A minibinder against a Rhodobacterales nuclease

The target was a nuclease from Rhodobacterales, or possibly one domain of it. Its binding site was a patch of beta strands and loops, where nonpolar side chains lay among exposed backbone groups and a few charges.

Target sequence: MILILLFISTFISQAKALEYSVLTGIISHVRDGDTIEVGNIPVRIAALDCPENDTAEGQRASKFASQFKNSKVICDLTGAMSYKRLVGYCRINETDFATTMINNTSCKIWPKYDVWRRYTE

Starting binder, 68 residues: NEDDVEVPESVLEAVLEARILEETDEAILVRVIYRDENGKELETIIYLLKKGDEELVAIIRKLIRLVQ

Folding the sequences together gives this model.
Amino acid sequence: MILILLFISTFISQAKALEYSVLTGIISHVRDGDTIEVGNIPVRIAALDCPENDTAEGQRASKFASQFKNSKVICDLTGAMSYKRLVGYCRINETDFATTMINNTSCKIWPKYDVWRRYTE
Amino acid sequence: NEDDVEVPESVLEAVLEARILEETDEAILVRVIYRDENGKELETIIYLLKKGDEELVAIIRKLIRLVQ
């Protein structure tokens, strides 16, 4: 308890000026291959474009992403909102969520929405 | 403004506690406690920039007021 409180306090006082907001929590639900909920807060994965969930490819993507339910996730928030969802670049244990999805499913990076150019050079 | 924003229903249904742990001129650190489907209480931590994320700050301040 005390160590956690000291870490949180030190995080704010020791943090260099971060360029963006950060959300940390447990993936409580996976809506589809490119939308998760972190502590029930909906997050659209930035730049990730998965087939719609009413298609076979979309259902395969959603099923693959569902294995990450209950994982700890860290999301760097772009400050955008998409249909009442936060928009963020998310990672699980140092592994990028979008990269995992494009390597294992039919999901793709949509360069127009890669606003921080994390996947496009 | 807090009155002009909507807190997602999925958040309101499960949140037990939401409060600001620390606030500076540039940012707020927010802790949200929610109950998962098994009844376990879990933590979400949000570091929010005040400049640039004004809508999210408003949503979070409204959430804090609603949950009390």

The binder's third strand paired with the target's backbone at Val22 and Thr24. Its first helix lay near target Asn40 and Ile41, and its second against target Met81 and Leu86. All structures and binding effects described here were predicted by computation, and none was measured. Each variant was made from, and compared with, the current lead, meaning the best design up to that point.

As the predictions had it, E6M+S10L was a large loss for binding. In the starting binder, loop residue Glu6 formed a salt bridge with target Lys84, and Ser10 in the first helix hydrogen bonded to target Asn40. The variant had no reliable bound arrangement. Losing the polar side chains was a plausible cause, though neither swap was isolated.

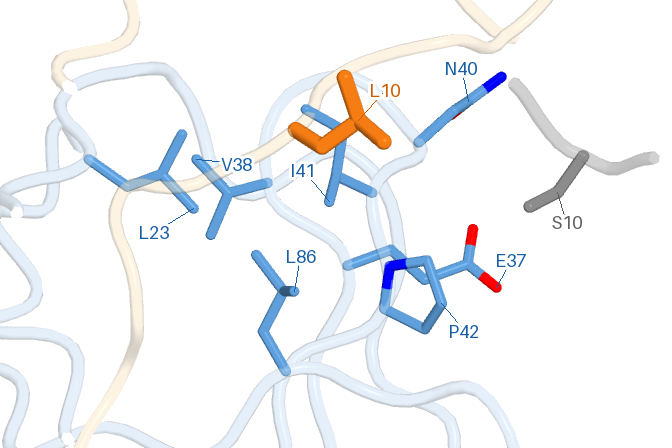
S10L overlaid on the earlier pose, with the old side chain gray, the new one orange, and target residues including Asn40, Ile41 and Pro42 blue. The close-ups each come from a single predicted structure, whose polar contacts are dashed; a bond that most other predictions lack is treated as absent in the text.

Introduced into the current lead, Y47F+L56I produced a large loss in predicted binding. Binder Tyr47, in the third strand, had touched target Ile12 and Leu18 while pairing with the Val22 backbone, and Leu56, in the second helix, had met target Leu86. Although the swaps only removed a hydroxyl and moved a branch point, no dependable complex emerged to explain their cost.

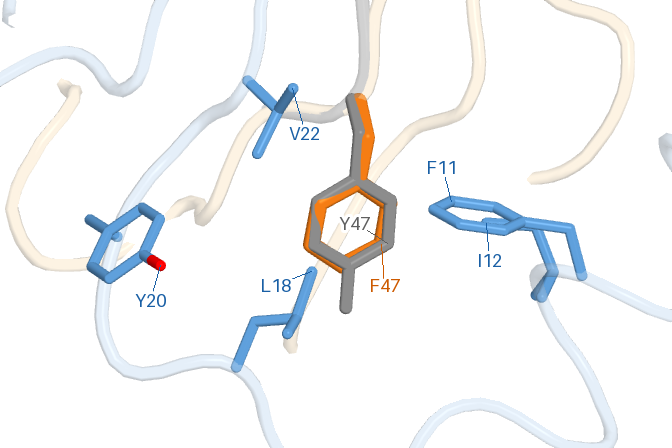
Y47F overlaid on the earlier pose, with target Ile12, Leu18 and Val22.

Carrying T44Q+I46L, the binder was predicted to bind far worse than the current lead. Both positions lay in its third strand, where Thr44 had grazed the target around Leu23, Gly25 and Ile41, and Ile46 had rested on target Leu23. The variant could not be placed with confidence. A longer or differently branched side chain may have disturbed the strand pairing.

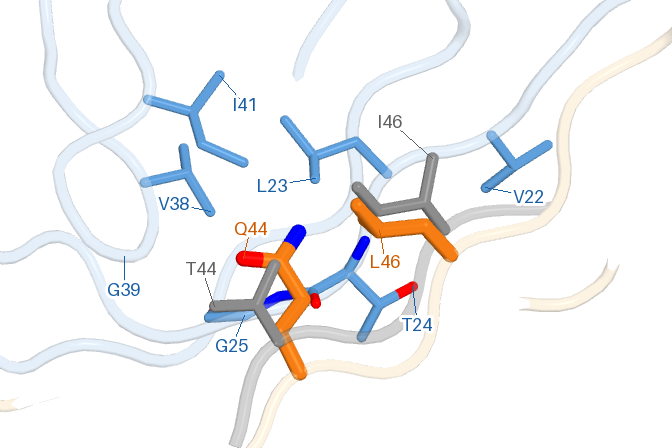
T44Q+I46L overlaid on the earlier pose, with target Leu23, Thr24 and Ile41.

By the computed ranking, L49K was a large gain for binding, and the variant became the current lead. Like the leucine, this third-strand lysine lay against target Glu19 and Tyr20 and hydrogen bonded through its backbone to Ser21. Elsewhere, binder Glu6 settled against target Lys84, Ser10 bonded to target Arg31, and Ala14 reached target Asn40. Attraction to Glu19 might have helped, but no salt bridge appeared there, and the unchanged local contacts did not explain the gain.

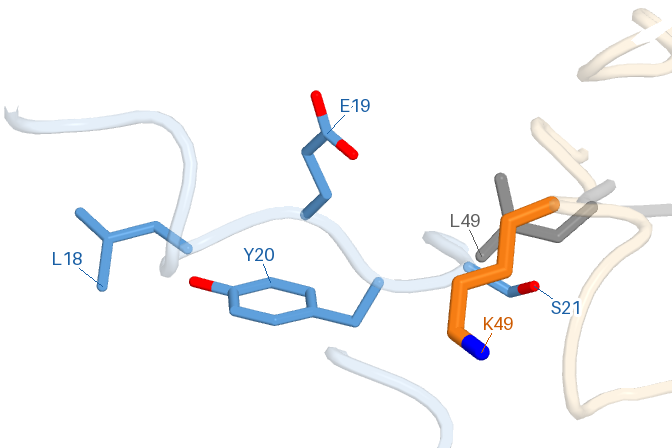
L49K with target Glu19, Tyr20 and Ser21.

Added to the current lead, E2D+A14N produced no net change in predicted binding and was not kept. Binder position 2, in a loop, had no lasting contact with either side chain. In the first helix, Asn14 only brushed target Asn40, where alanine had sat closely. Binder Glu6 lost its packing on target Lys84, and Ser10 its bond to the Asn40 backbone, suggesting that these contacts were dispensable.

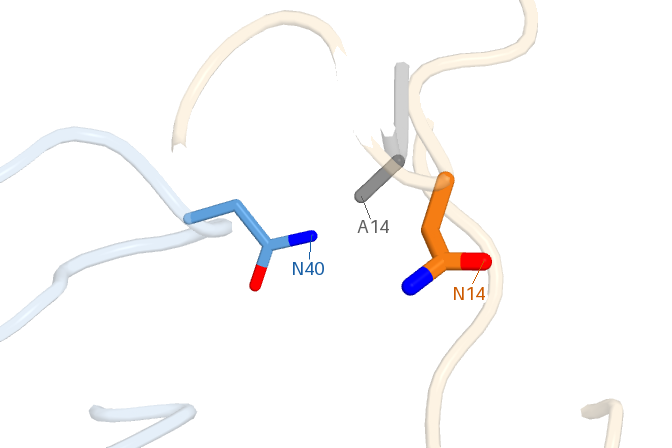
A14N beside target Asn40, with the old binder overlaid on the new pose.

With Y34L+E37Y, the binder was expected to bind far worse than the current lead. In its second strand, Tyr34 had covered target Ser28 and Gly39, whereas leucine met Gly39, Asn40 and Ile41. Binder loop position 37 traded a salt bridge with target Lys69 for contact with target His29 and a hydrogen bond to the target's own Glu37. Other contacts formed, but binder Ser10 lost bonds to target Arg31 and Asn40, and binder Glu55 left target Met81. The new packing apparently did not repay the losses.

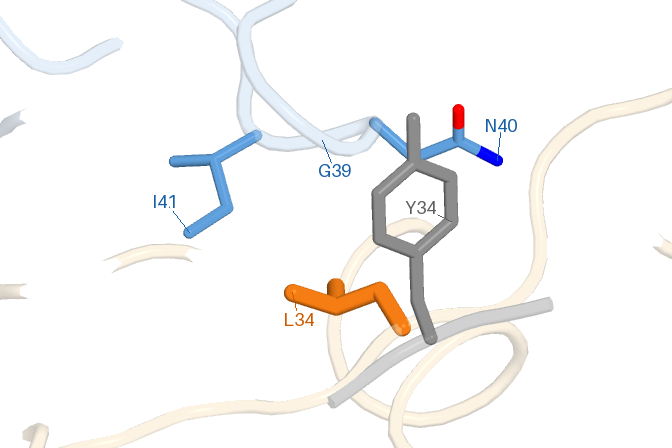
Y34L with target Gly39, Asn40 and Ile41, the old binder overlaid on the new pose.

In the modelling, K49L+D53S was a gain for binding, and both swaps were carried forward. The restored Leu49 kept its contacts with target Tyr20 and Ser21 but lacked lysine's contact with Glu19. In the following loop, Ser53 hydrogen bonded to target Ser21 as aspartate had, while binder Leu56 shifted from target Leu77 to Met81. Since lysine alone had been favored at 49, serine was the likelier source of the gain, perhaps because a neutral group sheds water more easily than a carboxylate.

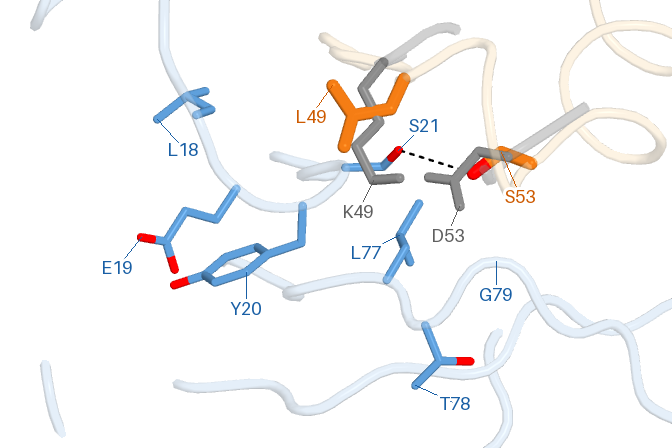
K49L+D53S with target Glu19, Tyr20, Ser21 and Thr78.

Placed in the current lead, S10L+G52I brought a large loss in computed binding. Binder Ser10 had hydrogen bonded to target Arg31 and Asn40, while leucine merely skimmed target Glu37 and Asn40. Binder loop position 52 stayed in only glancing contact. New packing elsewhere did not compensate. Both variants containing Leu10 had now fared badly, hinting that leucine suited this polar patch poorly, though losing a flexible glycine could also have mattered.

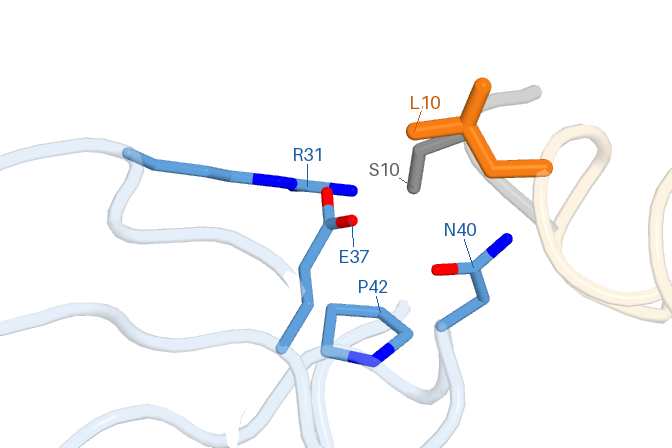
S10L with target Arg31, Glu37 and Asn40.

Bearing L42V+E55K, the binder was predicted to bind worse than the current lead. Its third-strand Val42 sat more closely on target Ile26 than leucine had. In the second helix, however, Glu55 had leaned on target Met81, and lysine found no lasting partner. That lost contact was a plausible cause, though the swaps were not separated.

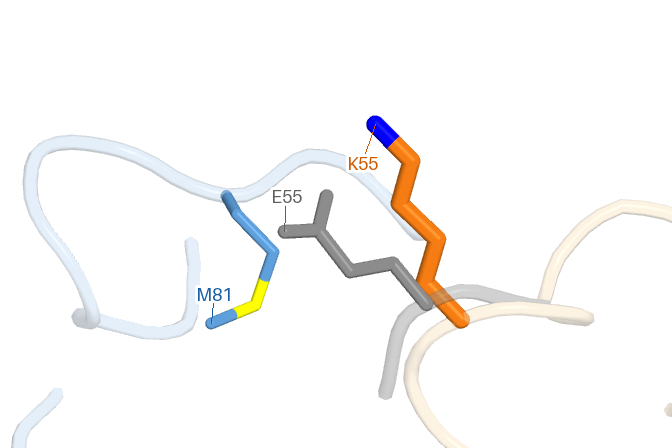
E55K beside target Met81.

Judged by the predictions, I46L made no real difference to binding, and the lead kept isoleucine. Leucine preserved the contact with target Leu23 and added Ile41, while binder Thr44 lost its hold on Leu23. This tolerance pointed toward glutamine as the trouble in T44Q+I46L, although the lead had changed in between.

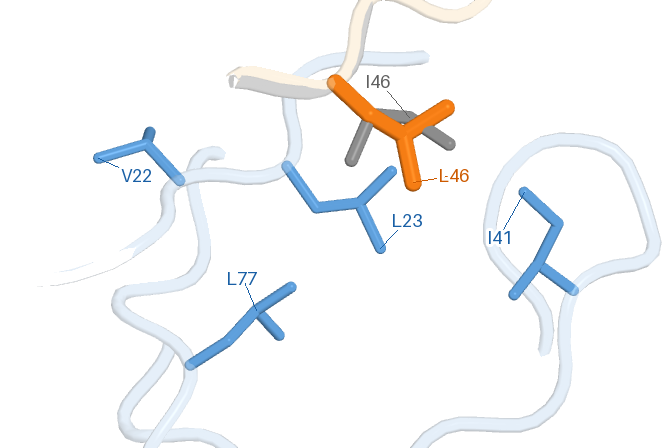
I46L with target Val22, Leu23, Ile41 and Leu77.

Introduced into the current lead, Y34S+L56N produced a gain in predicted binding, and this variant took over. Binder Ser34 hydrogen bonded to the backbone of target Gly39 and touched Asn40, replacing tyrosine's packing on Ser28 and Gly39. Binder Asn56 stayed against target Gly79 and Leu86 but left Met81. Binder Val32 and Leu42 gained contact with target Ile41 and Ile26, respectively, while Pro8 left target Pro42 and Ser10 lost bonds to target Arg31 and Asn40. A small hydroxyl side chain may have let the sheet sit closer, but the credit belonged to the pair.

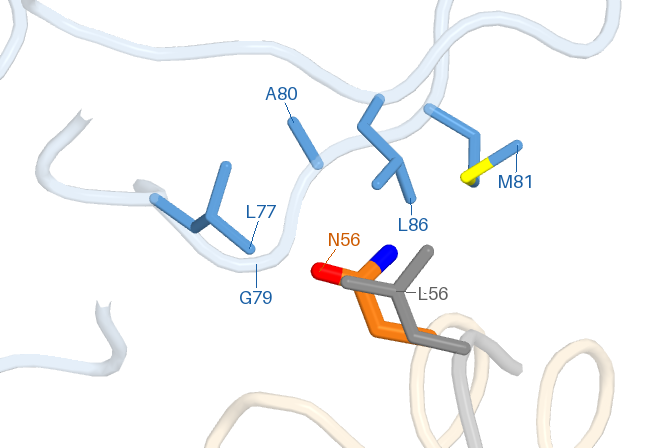
L56N with target Gly79, Met81 and Leu86.

Carrying L49K+E55W, the binder was modelled as binding far worse than the current lead. Its Leu49 had engaged target Tyr20 and Ser21, and its Glu55 target Met81, but the variant gave no trustworthy complex. Because Lys49 had once been favorable, suspicion fell on the bulky tryptophan, although lysine might have behaved differently in this lead.

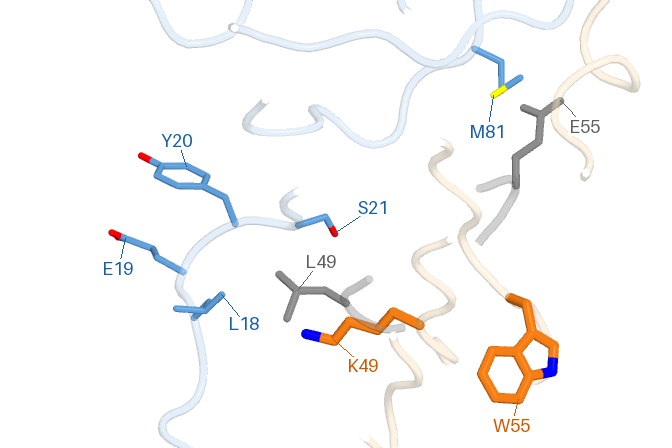
L49K+E55W overlaid on the earlier pose, with target Glu19, Tyr20 and Met81.

As computed, N56Q+I59F was a non-event for binding and was set aside. In the second helix, the longer Gln56 kept target Gly79 and Leu86, added Leu77, Ala80 and Met81, and hydrogen bonded to the Ala80 backbone. Binder Phe59 touched target Leu86 as well as isoleucine's partner, Met81. The contacts did not explain why this broader interface brought no advantage.

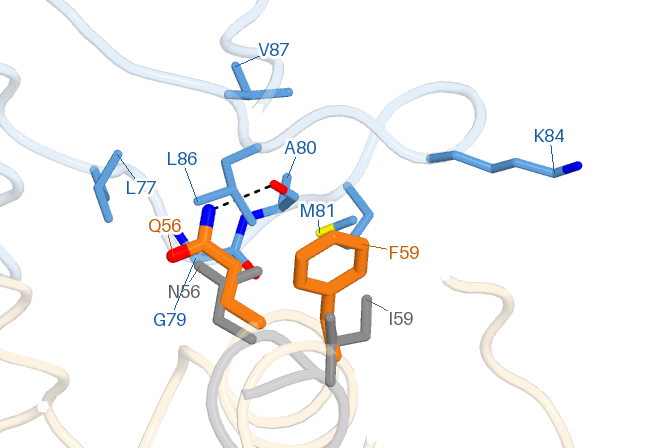
N56Q+I59F with target Leu77, Ala80, Met81 and Leu86.

Built into the current lead, A27Y+N56S caused a large loss in expected binding. Binder Ala27, in the second strand, had made no consistent target contact, while Asn56 had lain on target Gly79 and Leu86. The variant's position on the target was uncertain. Serine may have been too short for that surface, or tyrosine may have strained the binder's own fold.

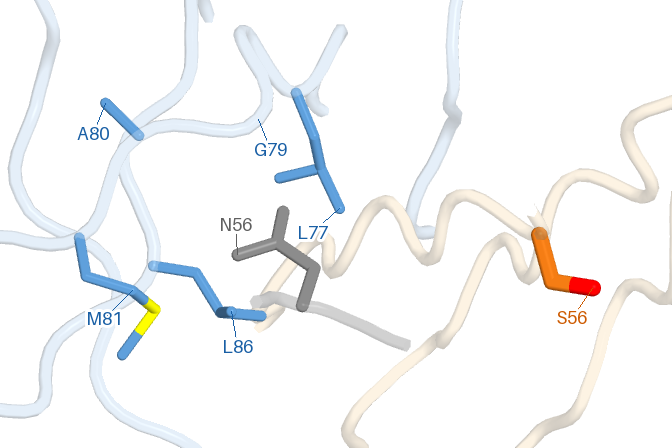
N56S overlaid on the earlier pose, with target Gly79, Met81 and Leu86.

With I46E+I59N, the binder was predicted to bind far worse than the current lead. Its Ile46 and Ile59 had covered target Leu23 and Met81, respectively, and no convincing complex was found without them. Burying a charge or an amide against nonpolar side chains is generally costly, which offered a likely reason without showing which swap mattered more.

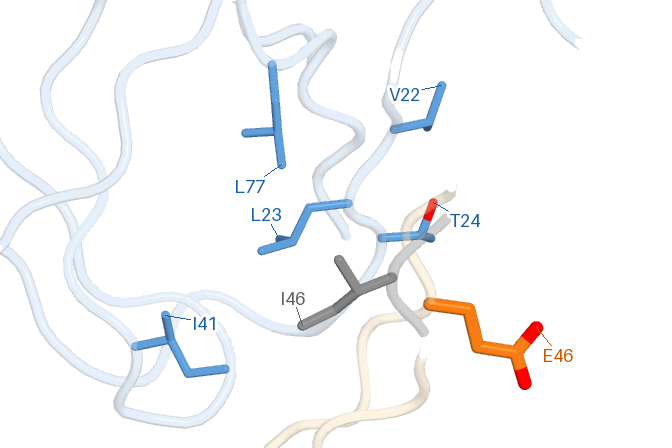
I46E overlaid on the earlier pose, with target Leu23, Ile41 and Leu77.

On the computed evidence, E37K+G52E was neutral for binding, and the lead stood. At binder position 37, the salt bridge with target Lys69 gave way to neighboring positive charges. Binder Glu52, like glycine, only grazed target Thr78 and Gly79. Water may have screened these loop charges, and the salt bridge now seemed an unlikely explanation for the earlier loss with Y34L+E37Y.

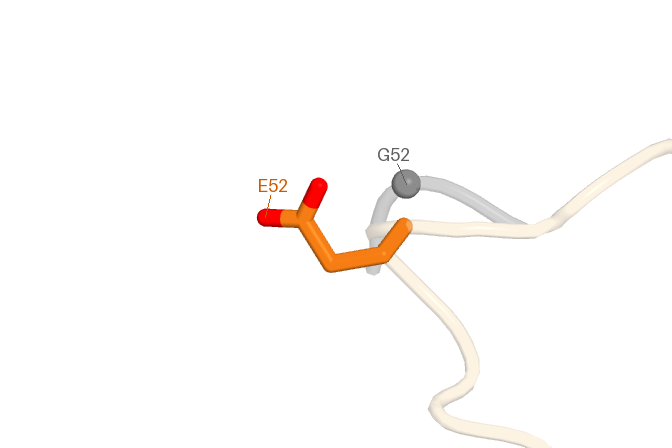
G52E, with no target residue near enough to be drawn.

Added to the current lead, Y47R left predicted binding about the same and was not adopted. Arginine gave up tyrosine's contact with target Leu18 but kept the backbone hydrogen bond with Val22. The strand pairing therefore seemed to matter more here than the aromatic ring.

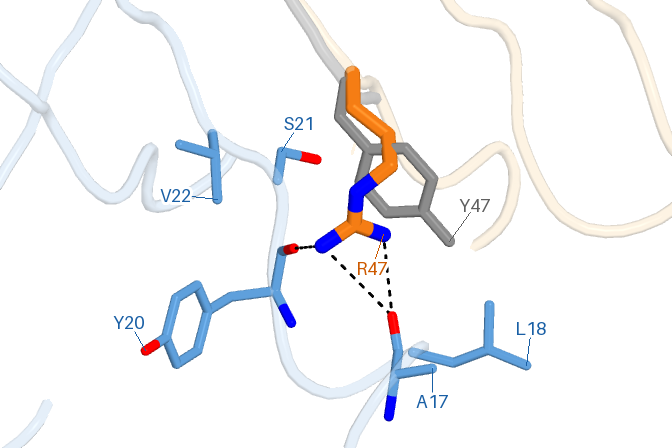
Y47R with target Leu18, Tyr20 and Val22.

Bearing I45V+S53H, the binder was expected to bind like the current lead, which stayed in place. Its third-strand Val45 retained the backbone bond with target Thr24. His53 kept serine's hydrogen bond to target Ser21 and also pressed against Ser21, Thr78 and Gly79, while binder Asn56 lost contact with target Leu86. The gains and the loss may have cancelled.

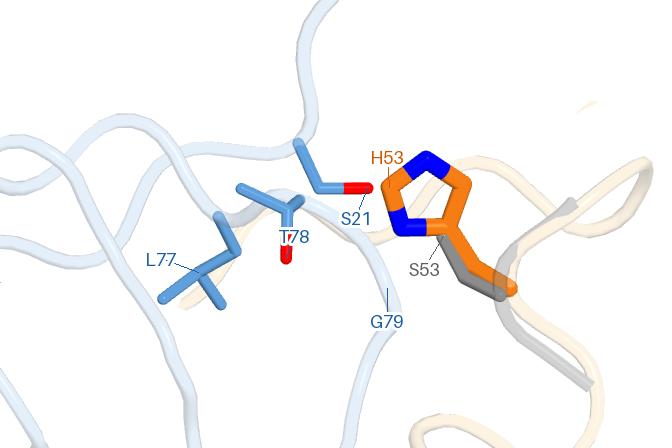
S53H with target Ser21, Thr78 and Gly79.

As the predictions had it, E55M was a non-event for binding and was not retained. Binder Glu55 had rested on target Met81, which methionine scarcely reached. Neither the negative charge nor close packing appeared essential, so the lost contact alone probably did not explain the earlier result with L42V+E55K.

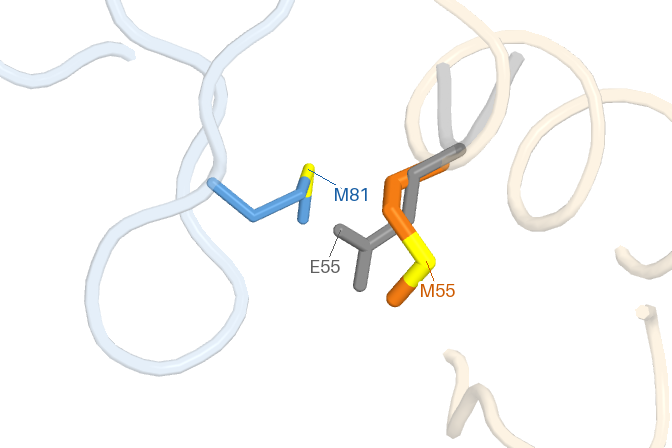
E55M beside target Met81.

The best design overall was the lead established by Y34S+L56N. It differed from the start by Y34S+D53S+L56N, position 49 having returned to leucine, and it was predicted to bind far better than the start, with a confidently modelled interface.

Final sequence: NEDDVEVPESVLEAVLEARILEETDEAILVRVISRDENGKELETIIYLLKKGSEENVAIIRKLIRLVQ

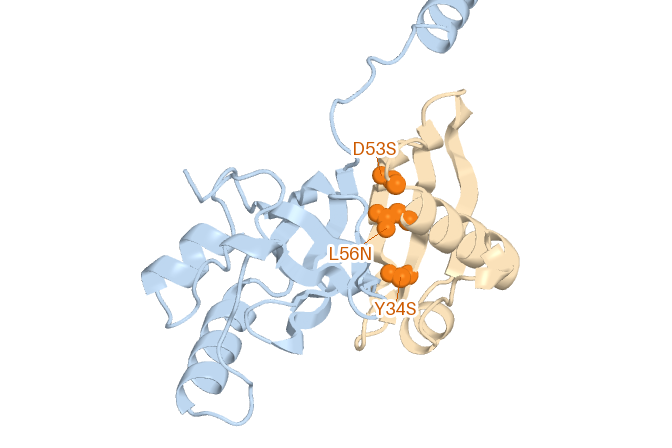
The whole final complex, with the target pale blue, the binder pale orange, and side chains that differ from the start as orange spheres.

For this target, the predictions favored a binder strand whose backbone, at positions 45 and 47, paired with target Thr24 and Val22, with some freedom in those side chains. Nonpolar residues supported it: Leu42 on target Ile26, isoleucine or leucine at 46 on target Leu23, and, from the second helix, isoleucine or phenylalanine at 59 on target Met81. At 49, both leucine and lysine covered target Tyr20, and lysine was favored in the one variant that isolated it. Around this core, the best designs used neutral polar side chains: serine at 34 for the target's Gly39 backbone, serine or histidine at 53 for target Ser21, and asparagine or glutamine at 56 beside target Gly79 and Leu86.

Extra contacts alone did not ensure better predicted binding, and the binder's salt bridge to target Lys69 appeared optional. The predictions disfavored designs with polar replacements at binder positions 46 and 59, leucine at 10, glutamine at 44, lysine or tryptophan at 55, isoleucine or serine at 56, or Leu34 with Tyr37. Each of these cautions came from paired swaps, so it applied most firmly to the combination tried.